# Designing a minibinder for a helical site on a Prochlorococcus ATPase

The target is a Prochlorococcus ATPase involved in DNA repair, possibly just one domain of it. Its site lies along neighbouring helices, where a 63-residue minibinder docks using two helices and the loop between them.

Target sequence: MSATWLDELERVLEERLTDFLRENPYQELLLHQQHQKDHYQNLKRQRQQLQKEAEELRRQLLTLAGEVREWSTRSNRARKAGASALADRAEQHIADLMEQGRQLWSDLDQLGNRFKDVERKFCALSEQSAKNSSTLEEDWKRFAAQQELQELIRKRDKTN

Starting binder: MTKKEKEKIAEGIFNQFKFTLESGIFSDEQLEELVVEFLSAFYPEFGEDDIEEIAKLVVKRAQ

Modelled complex:
Amino acid sequence: MSATWLDELERVLEERLTDFLRENPYQELLLHQQHQKDHYQNLKRQRQQLQKEAEELRRQLLTLAGEVREWSTRSNRARKAGASALADRAEQHIADLMEQGRQLWSDLDQLGNRFKDVERKFCALSEQSAKNSSTLEEDWKRFAAQQELQELIRKRDKTN
Amino acid sequence: MTKKEKEKIAEGIFNQFKFTLESGIFSDEQLEELVVEFLSAFYPEFGEDDIEEIAKLVVKRAQ
Repeated sequence: MSATWLDELERVLEERLTDFLRENPYQELLLHQQHQKDHYQNLKRQRQQLQKEAEELRRQLLTLAGEVREWSTRSNRARKAGASALADRAEQHIADLMEQGRQLWSDLDQLGNRFKDVERKFCALSEQSAKNSSTLEEDWKRFAAQQELQELIRKRDKTN
Repeated sequence: MTKKEKEKIAEGIFNQFKFTLESGIFSDEQLEELVVEFLSAFYPEFGEDDIEEIAKLVVKRAQ
């Protein structure tokens, strides 16, 4: 008599204690989700900064290309007019601009590599978030356990 | 200029600047403009139609 009723009560209390112990993992999950959100915001800021730097380098490259074309026109005009010393100086200036252009391209390509690294980190963060989300099967198991507890409570009330 | 020569030039440009071209940091239109402007400045002996075709080939390779 008393052992049977107390055994059922103890079992229900142990299940509720198990639910309380799950709160510790739940609090760890919430903290982990906050750290992932902070990491995402940091990556977003890094990406935005890299885009601004790339736009500036692109503008510098386009400006430089315009300068090369203008000095090429000037060099041809000087050559055609027989001002060969002036034409030679213009061609040297063009060579200097082309070297600057190669350096700017190198800087832009290094920046593109950093941009790919940030995107790789975004992909890794997305994969980790998917692994940490509850599955439908886990949600179903949680739902089923709650239904089972309610049924046990209903049976206890019915016998009493 | 032959189609094969244009493709060789486009491959060389793509391989030299692979990270920029593959990064997704610029739109296809921005990349095409950049390549066209530099080819026009650095290789004026190419025809404008050839330069535009080479730039499109570079952008296509980046996809």

All structures and outcomes here are computational predictions, and none comes from an assay. Each round is compared with the parent sequence, meaning the best design so far. Residues numbered up to 42 below are the binder's, and those from 50 upward are the target's.

## The two binder helices

Round 1 makes Ala41Ser in the second helix, and the predicted effect is negative. Alanine rests against the target's Ala65 and Val68, whereas serine only grazes them. A hydroxyl probably suits this nonpolar patch poorly.

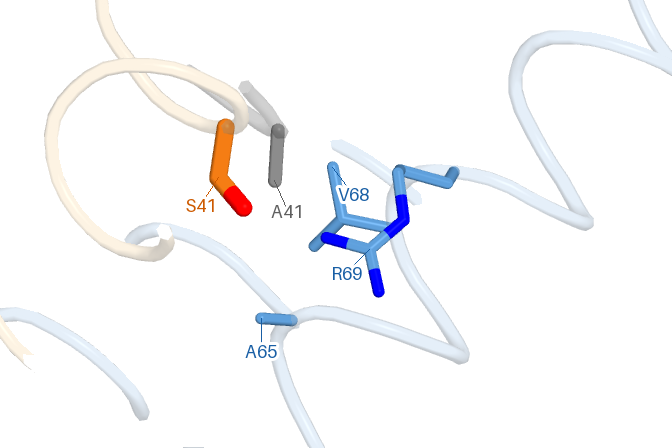
Ala41Ser beside target Ala65, Val68 and Arg69, with the old side chain gray, the new one orange and target residues blue. These views use one predicted model apiece and draw its polar contacts as dashes; a bond that most other predictions lack is treated as absent in the text.

Round 2 combines Phe17Tyr, Lys18Ser and Phe19Gly in the first helix. The modelled interface improves, and this becomes the parent sequence. Tyr17 keeps the contact with target Trp105, and position 18 stays peripheral. Gly19 retains a backbone hydrogen bond to Asp109 but gives up the ring's packing on Asp109, Gly112 and Asn113. Nearby, Ser23 shifts from Phe115 to Lys116, Ile25 gains a backbone hydrogen bond to Gln51, and Thr20 loses one of its bonds to Asp109. This round alone cannot apportion the credit.

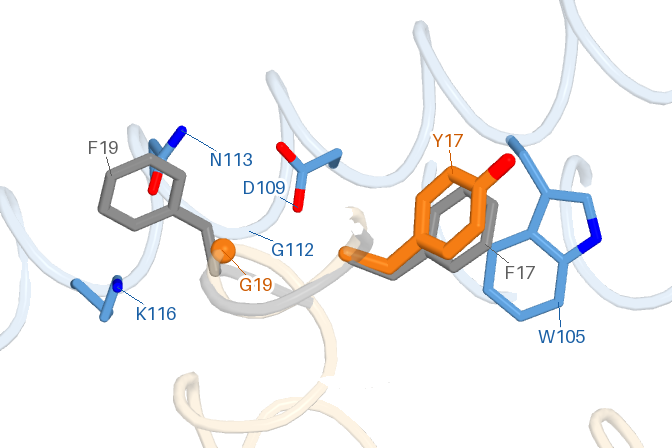
Phe19Gly and Phe17Tyr with target Trp105, Asp109, Gly112, Asn113 and Lys116.

With Phe38Pro in round 3, the modelled interface deteriorates. The ring lay against target Trp105; proline meets Leu61 instead, and binder Leu34 loses its own contact with Leu61. Proline removes an aromatic surface and lacks the backbone NH a helix needs, so both packing and shape may suffer.

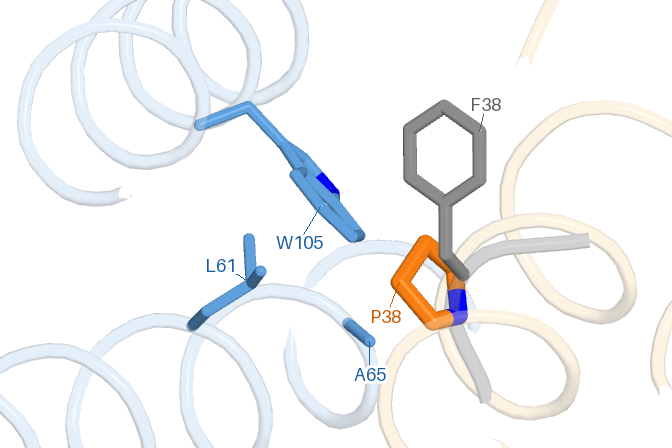
Phe38Pro with target Leu61, Ala65 and Trp105.

Glu37Gln, in round 4, has an essentially neutral predicted effect and is not kept. Contact with target Leu62 persists, while the salt bridge to Arg69 becomes a hydrogen bond. A polar partner seems sufficient for that arginine.

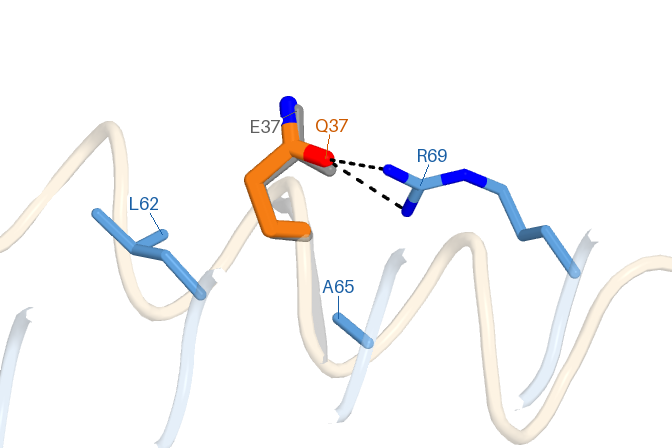
Glu37Gln with target Leu62, Ala65 and Arg69.

Round 5 tries Phe42Tyr, and the predicted effect is positive, so it joins the parent sequence. Phenylalanine packed against target Val68 and Met98. Tyrosine lets go of Val68 but stays on Met98 and hydrogen-bonds to its backbone, which plausibly anchors this end of the helix.

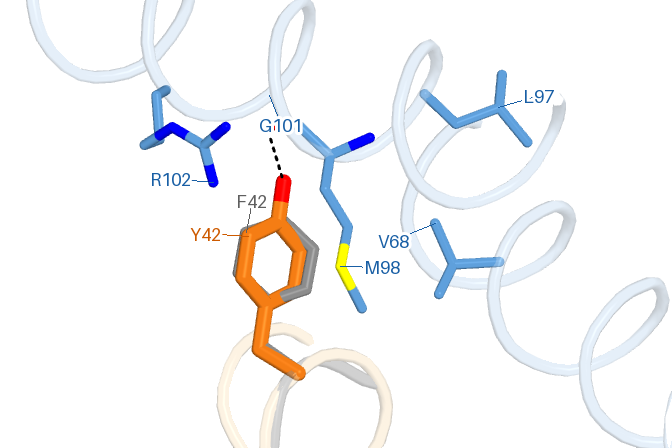
Phe42Tyr with target Val68, Met98, Gly101 and Arg102.

Round 6 reverts one earlier change with Tyr17Phe, and the modelled interface deteriorates. Tyrosine stays. Both rings lie against target Trp105, so the contacts do not explain why the hydroxyl matters.

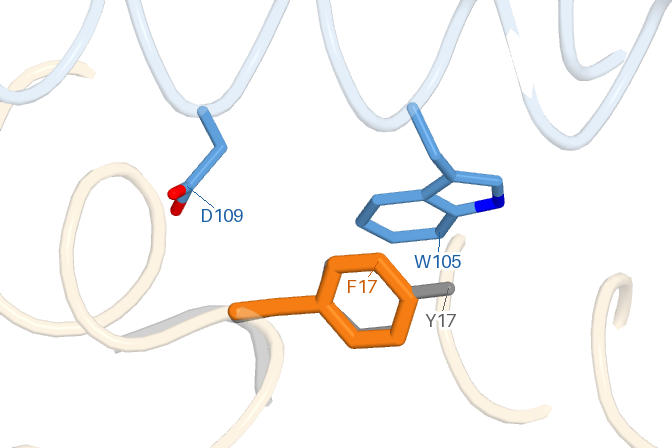
Tyr17Phe with target Trp105 and Asp109.

Round 7 brings Ser18Glu, Thr20Asn and Tyr42Asn, with a strongly negative predicted effect. The binder can no longer be placed reliably, so there are no new contacts to read. In the parent sequence, Thr20 packs against target Leu108 and hydrogen-bonds to the backbone of Leu108 and Asp109, while Tyr42 holds Met98. Disturbing both anchors could be responsible, as could putting Glu18 near the acidic Asp109.

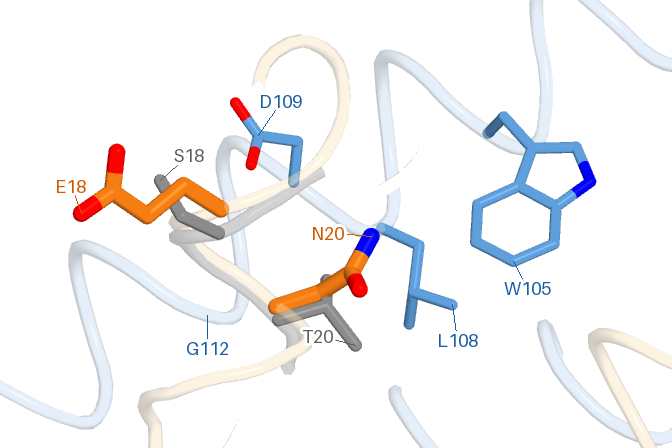
Thr20Asn and Ser18Glu with target Trp105, Leu108, Asp109 and Gly112.

The modelled interface also deteriorates sharply with Thr20Arg and Glu37Ile in round 8, again leaving no trustworthy docking arrangement. Arginine may be too long for threonine's place against the target backbone, and isoleucine cannot offer Arg69 a polar partner. Either change might be the cause.

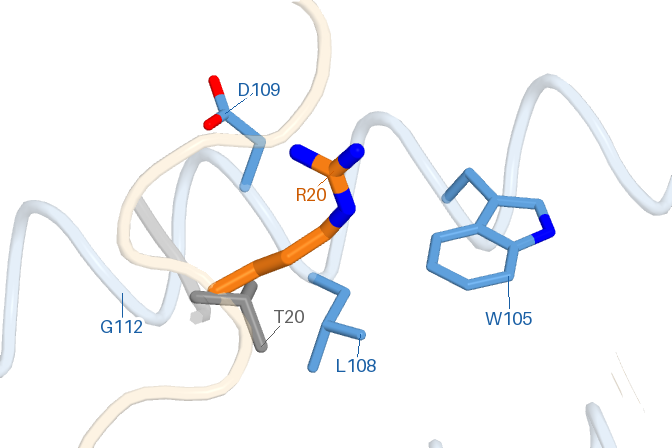
Thr20Arg with target Trp105, Leu108, Asp109 and Gly112.

## The loop and its flanking helices

Round 9 places Gln30Glu near the start of the second helix. The modelled interface is about unchanged, and glutamine stays. Both side chains rest on target Arg58, and the added charge yields no new salt bridge.

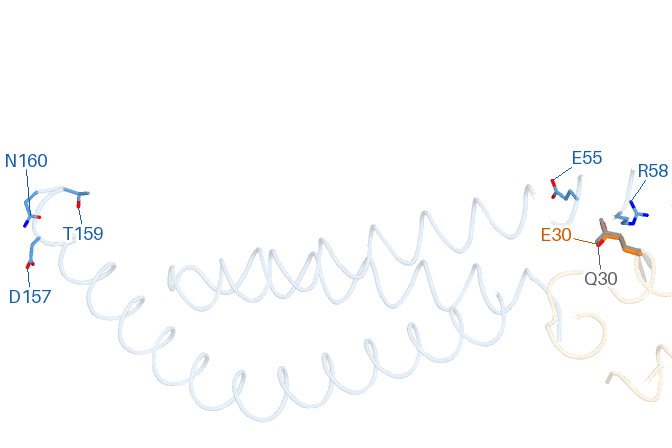
Gln30Glu with target Glu55, Arg58 and Asp157.

For Asp28Ser and Gln30Phe in round 10, the predicted effect is strongly negative. The binder's position becomes uncertain. Asp28 had no steady target contact but could help stabilize the start of its helix, while phenylalanine may fit badly in Gln30's charged surroundings. The two possibilities cannot be separated.

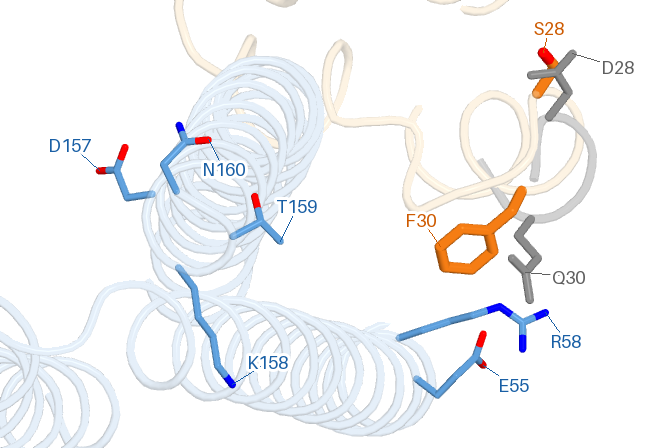
Gln30Phe and Asp28Ser with target Glu55, Arg58, Asp157 and Lys158.

Round 11 makes Phe26Leu in the loop, and the modelled interface improves, giving a new parent sequence. Leucine keeps the contacts with target Ala54, Arg58 and Leu108 and adds Glu55. Its neighbour Ile25 now also reaches Leu50, Leu111 and Gly112. The smaller side chain apparently lets the loop settle more closely between the target helices.

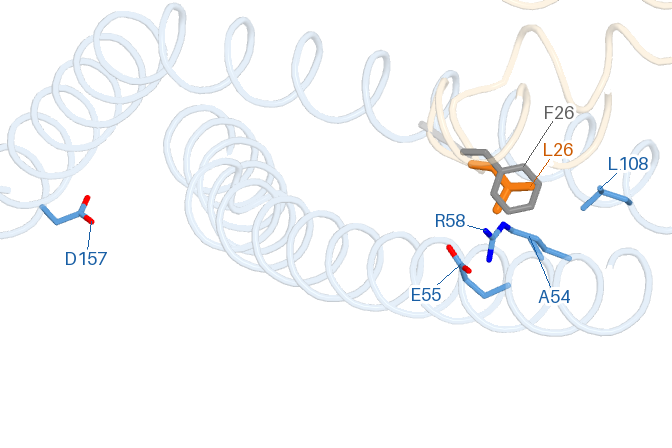
Phe26Leu with target Ala54, Glu55, Arg58 and Leu108.

Round 12 combines Tyr17Phe, Ser23Gly and Phe38Tyr, and the modelled interface deteriorates markedly. Phe17 still meets target Trp105, but Gly23 only brushes Gly112 and Lys116, where serine packed. Phe38, which by now also touches Leu61 and Ala65, gives way to a tyrosine that keeps only Trp105. The reversion at 17 was already unfavorable alone; the other changes' shares are unclear.

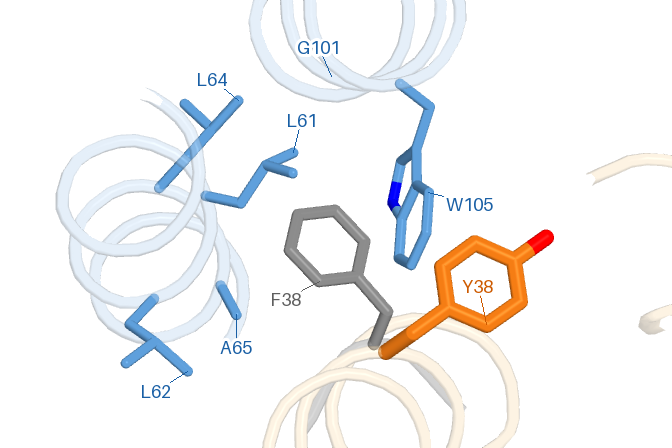
Phe38Tyr with target Leu61, Ala65, Gly101 and Trp105.

## The nonpolar face and its polar rim

Ala41Asp and Tyr42Trp, in round 13, have a negative predicted effect. Aspartate still contacts target Ala65 and Val68, but sets a charge against nonpolar side chains. Tryptophan loses the hydrogen bond to the Met98 backbone and scarcely reaches that residue. Both are plausible costs.

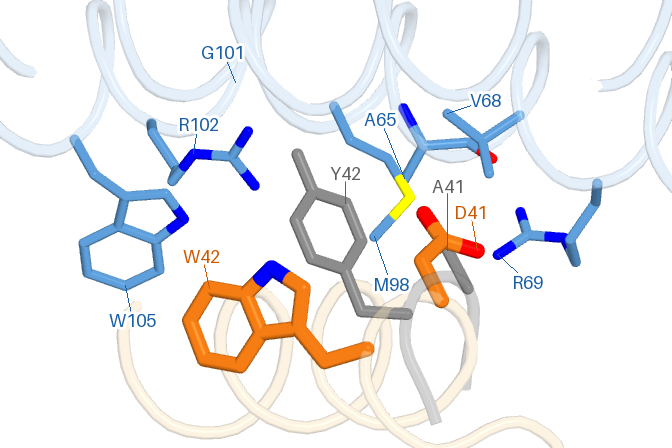
Ala41Asp and Tyr42Trp with target Ala65, Val68, Met98 and Arg102.

In round 14, Gly19Glu, Leu26Phe and Leu34Ala make the modelled interface deteriorate severely. Glu19 gains a salt bridge to target Lys116 and packs against Asp109 and Asn113. However, Ala34 keeps only Trp105, abandoning leucine's contacts with Arg58, Leu61 and Leu62. With Phe26 back, Ile25 also withdraws from Leu50, Leu111 and Gly112, mirroring round 11. The lost packing probably outweighs anything the new ion pair offers.

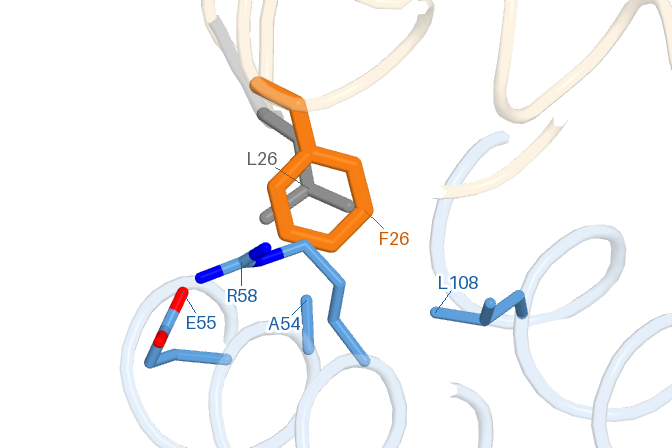
Leu26Phe with target Ala54, Glu55, Arg58 and Leu108.

Round 15 introduces Ile25Val, Glu33Arg and Glu37Pro; the predicted effect is strongly negative. The shorter Val25 keeps target Gln51, Ala54 and Phe115 but misses Leu50, Leu111 and Gly112. The salt bridges from Glu33 to Arg58 and from Glu37 to Arg69 vanish, along with their packing on Leu62. Charge repulsion from Arg33 and helix distortion from Pro37 may add to the damage.

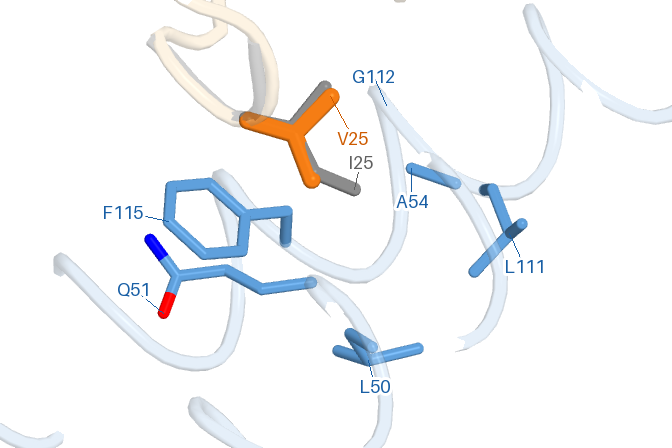
Ile25Val with target Leu50, Gln51, Ala54, Leu111, Gly112 and Phe115.

Round 16 tests Tyr17Phe on the current parent sequence, and the predicted effect is again negative. The ring remains on target Trp105, and binder Ser23 even picks up Phe115. The preference for tyrosine thus recurs, still without an explanation in the contacts.

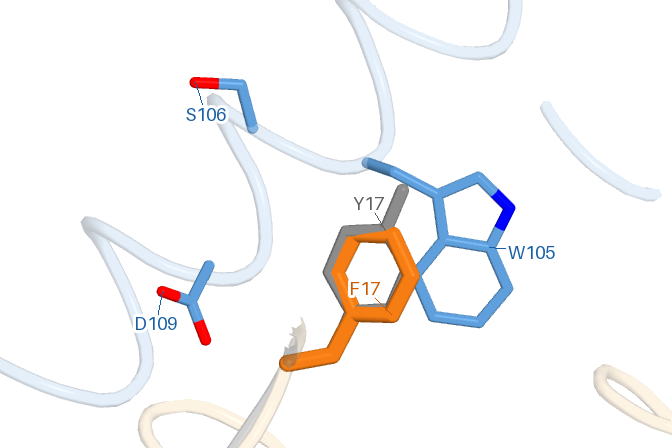
Tyr17Phe with target Trp105, Ser106 and Asp109.

Round 17 pairs Phe38Tyr with Ala41Val. The modelled interface improves, and both are kept. Tyr38 retains target Trp105 while releasing Leu61 and Ala65, and Val41 puts a larger nonpolar group against Ala65 and Val68. Binder Glu37 gains Ala65, and Tyr42 adds packing and a backbone hydrogen bond with Arg102, although Leu26 loses Arg58. Valine may fill the patch better, but neither change is tested alone. Tyr38 also appeared in round 12, so it is evidently tolerable in the right company.

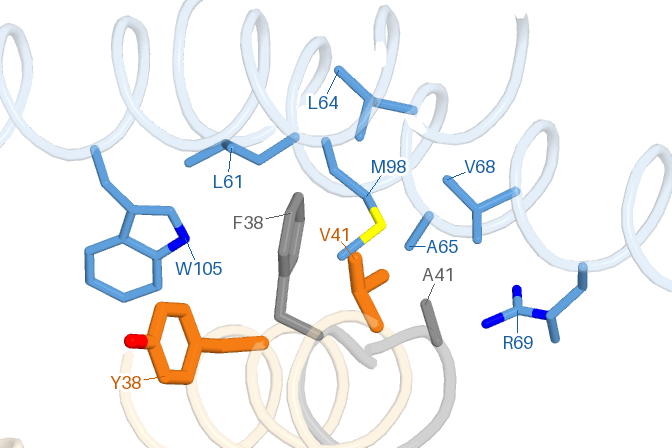
Ala41Val and Phe38Tyr with target Leu61, Ala65, Val68, Met98 and Trp105.

## The whole interface

The round 17 design is the best overall, with a confidently modelled interface and a large predicted improvement over the start. It carries Phe17Tyr, Lys18Ser, Phe19Gly, Phe26Leu, Phe38Tyr, Ala41Val and Phe42Tyr.

Final binder: MTKKEKEKIAEGIFNQYSGTLESGILSDEQLEELVVEYLSVYYPEFGEDDIEEIAKLVVKRAQ

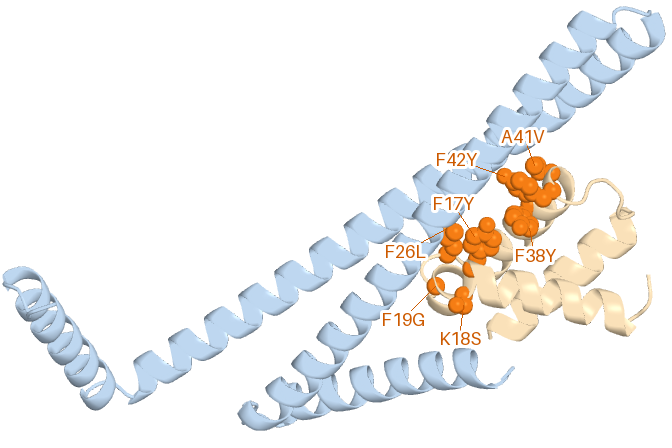
The final complex, with the target pale blue, the binder pale orange and side chains that differ from the start as orange spheres.

Against this target, the predictions favor surrounding its Trp105 with binder Tyr17, Leu34 and an aromatic residue at 38. In the loop, they favor leucine over phenylalanine at 26, alongside an Ile25 that reaches Leu50 and Leu111. Position 41 appears to need a compact nonpolar side chain for Ala65 and Val68, and position 42 a tyrosine that bonds to the target backbone at Met98 and Arg102.

Among the polar contacts, the best models keep Thr20 against Leu108 and Asp109, Ser23 against Gly112 and Lys116, and Glu33 paired with Arg58, though these are only ever changed in combinations. Glutamate and glutamine serve about equally at 30 and 37.

The predictions argue against phenylalanine at 17, polar or charged residues at 41, and proline within the second helix. With less certainty, they also disfavor trimming Ile25 or Leu34, or placing a positive charge opposite the target's arginines.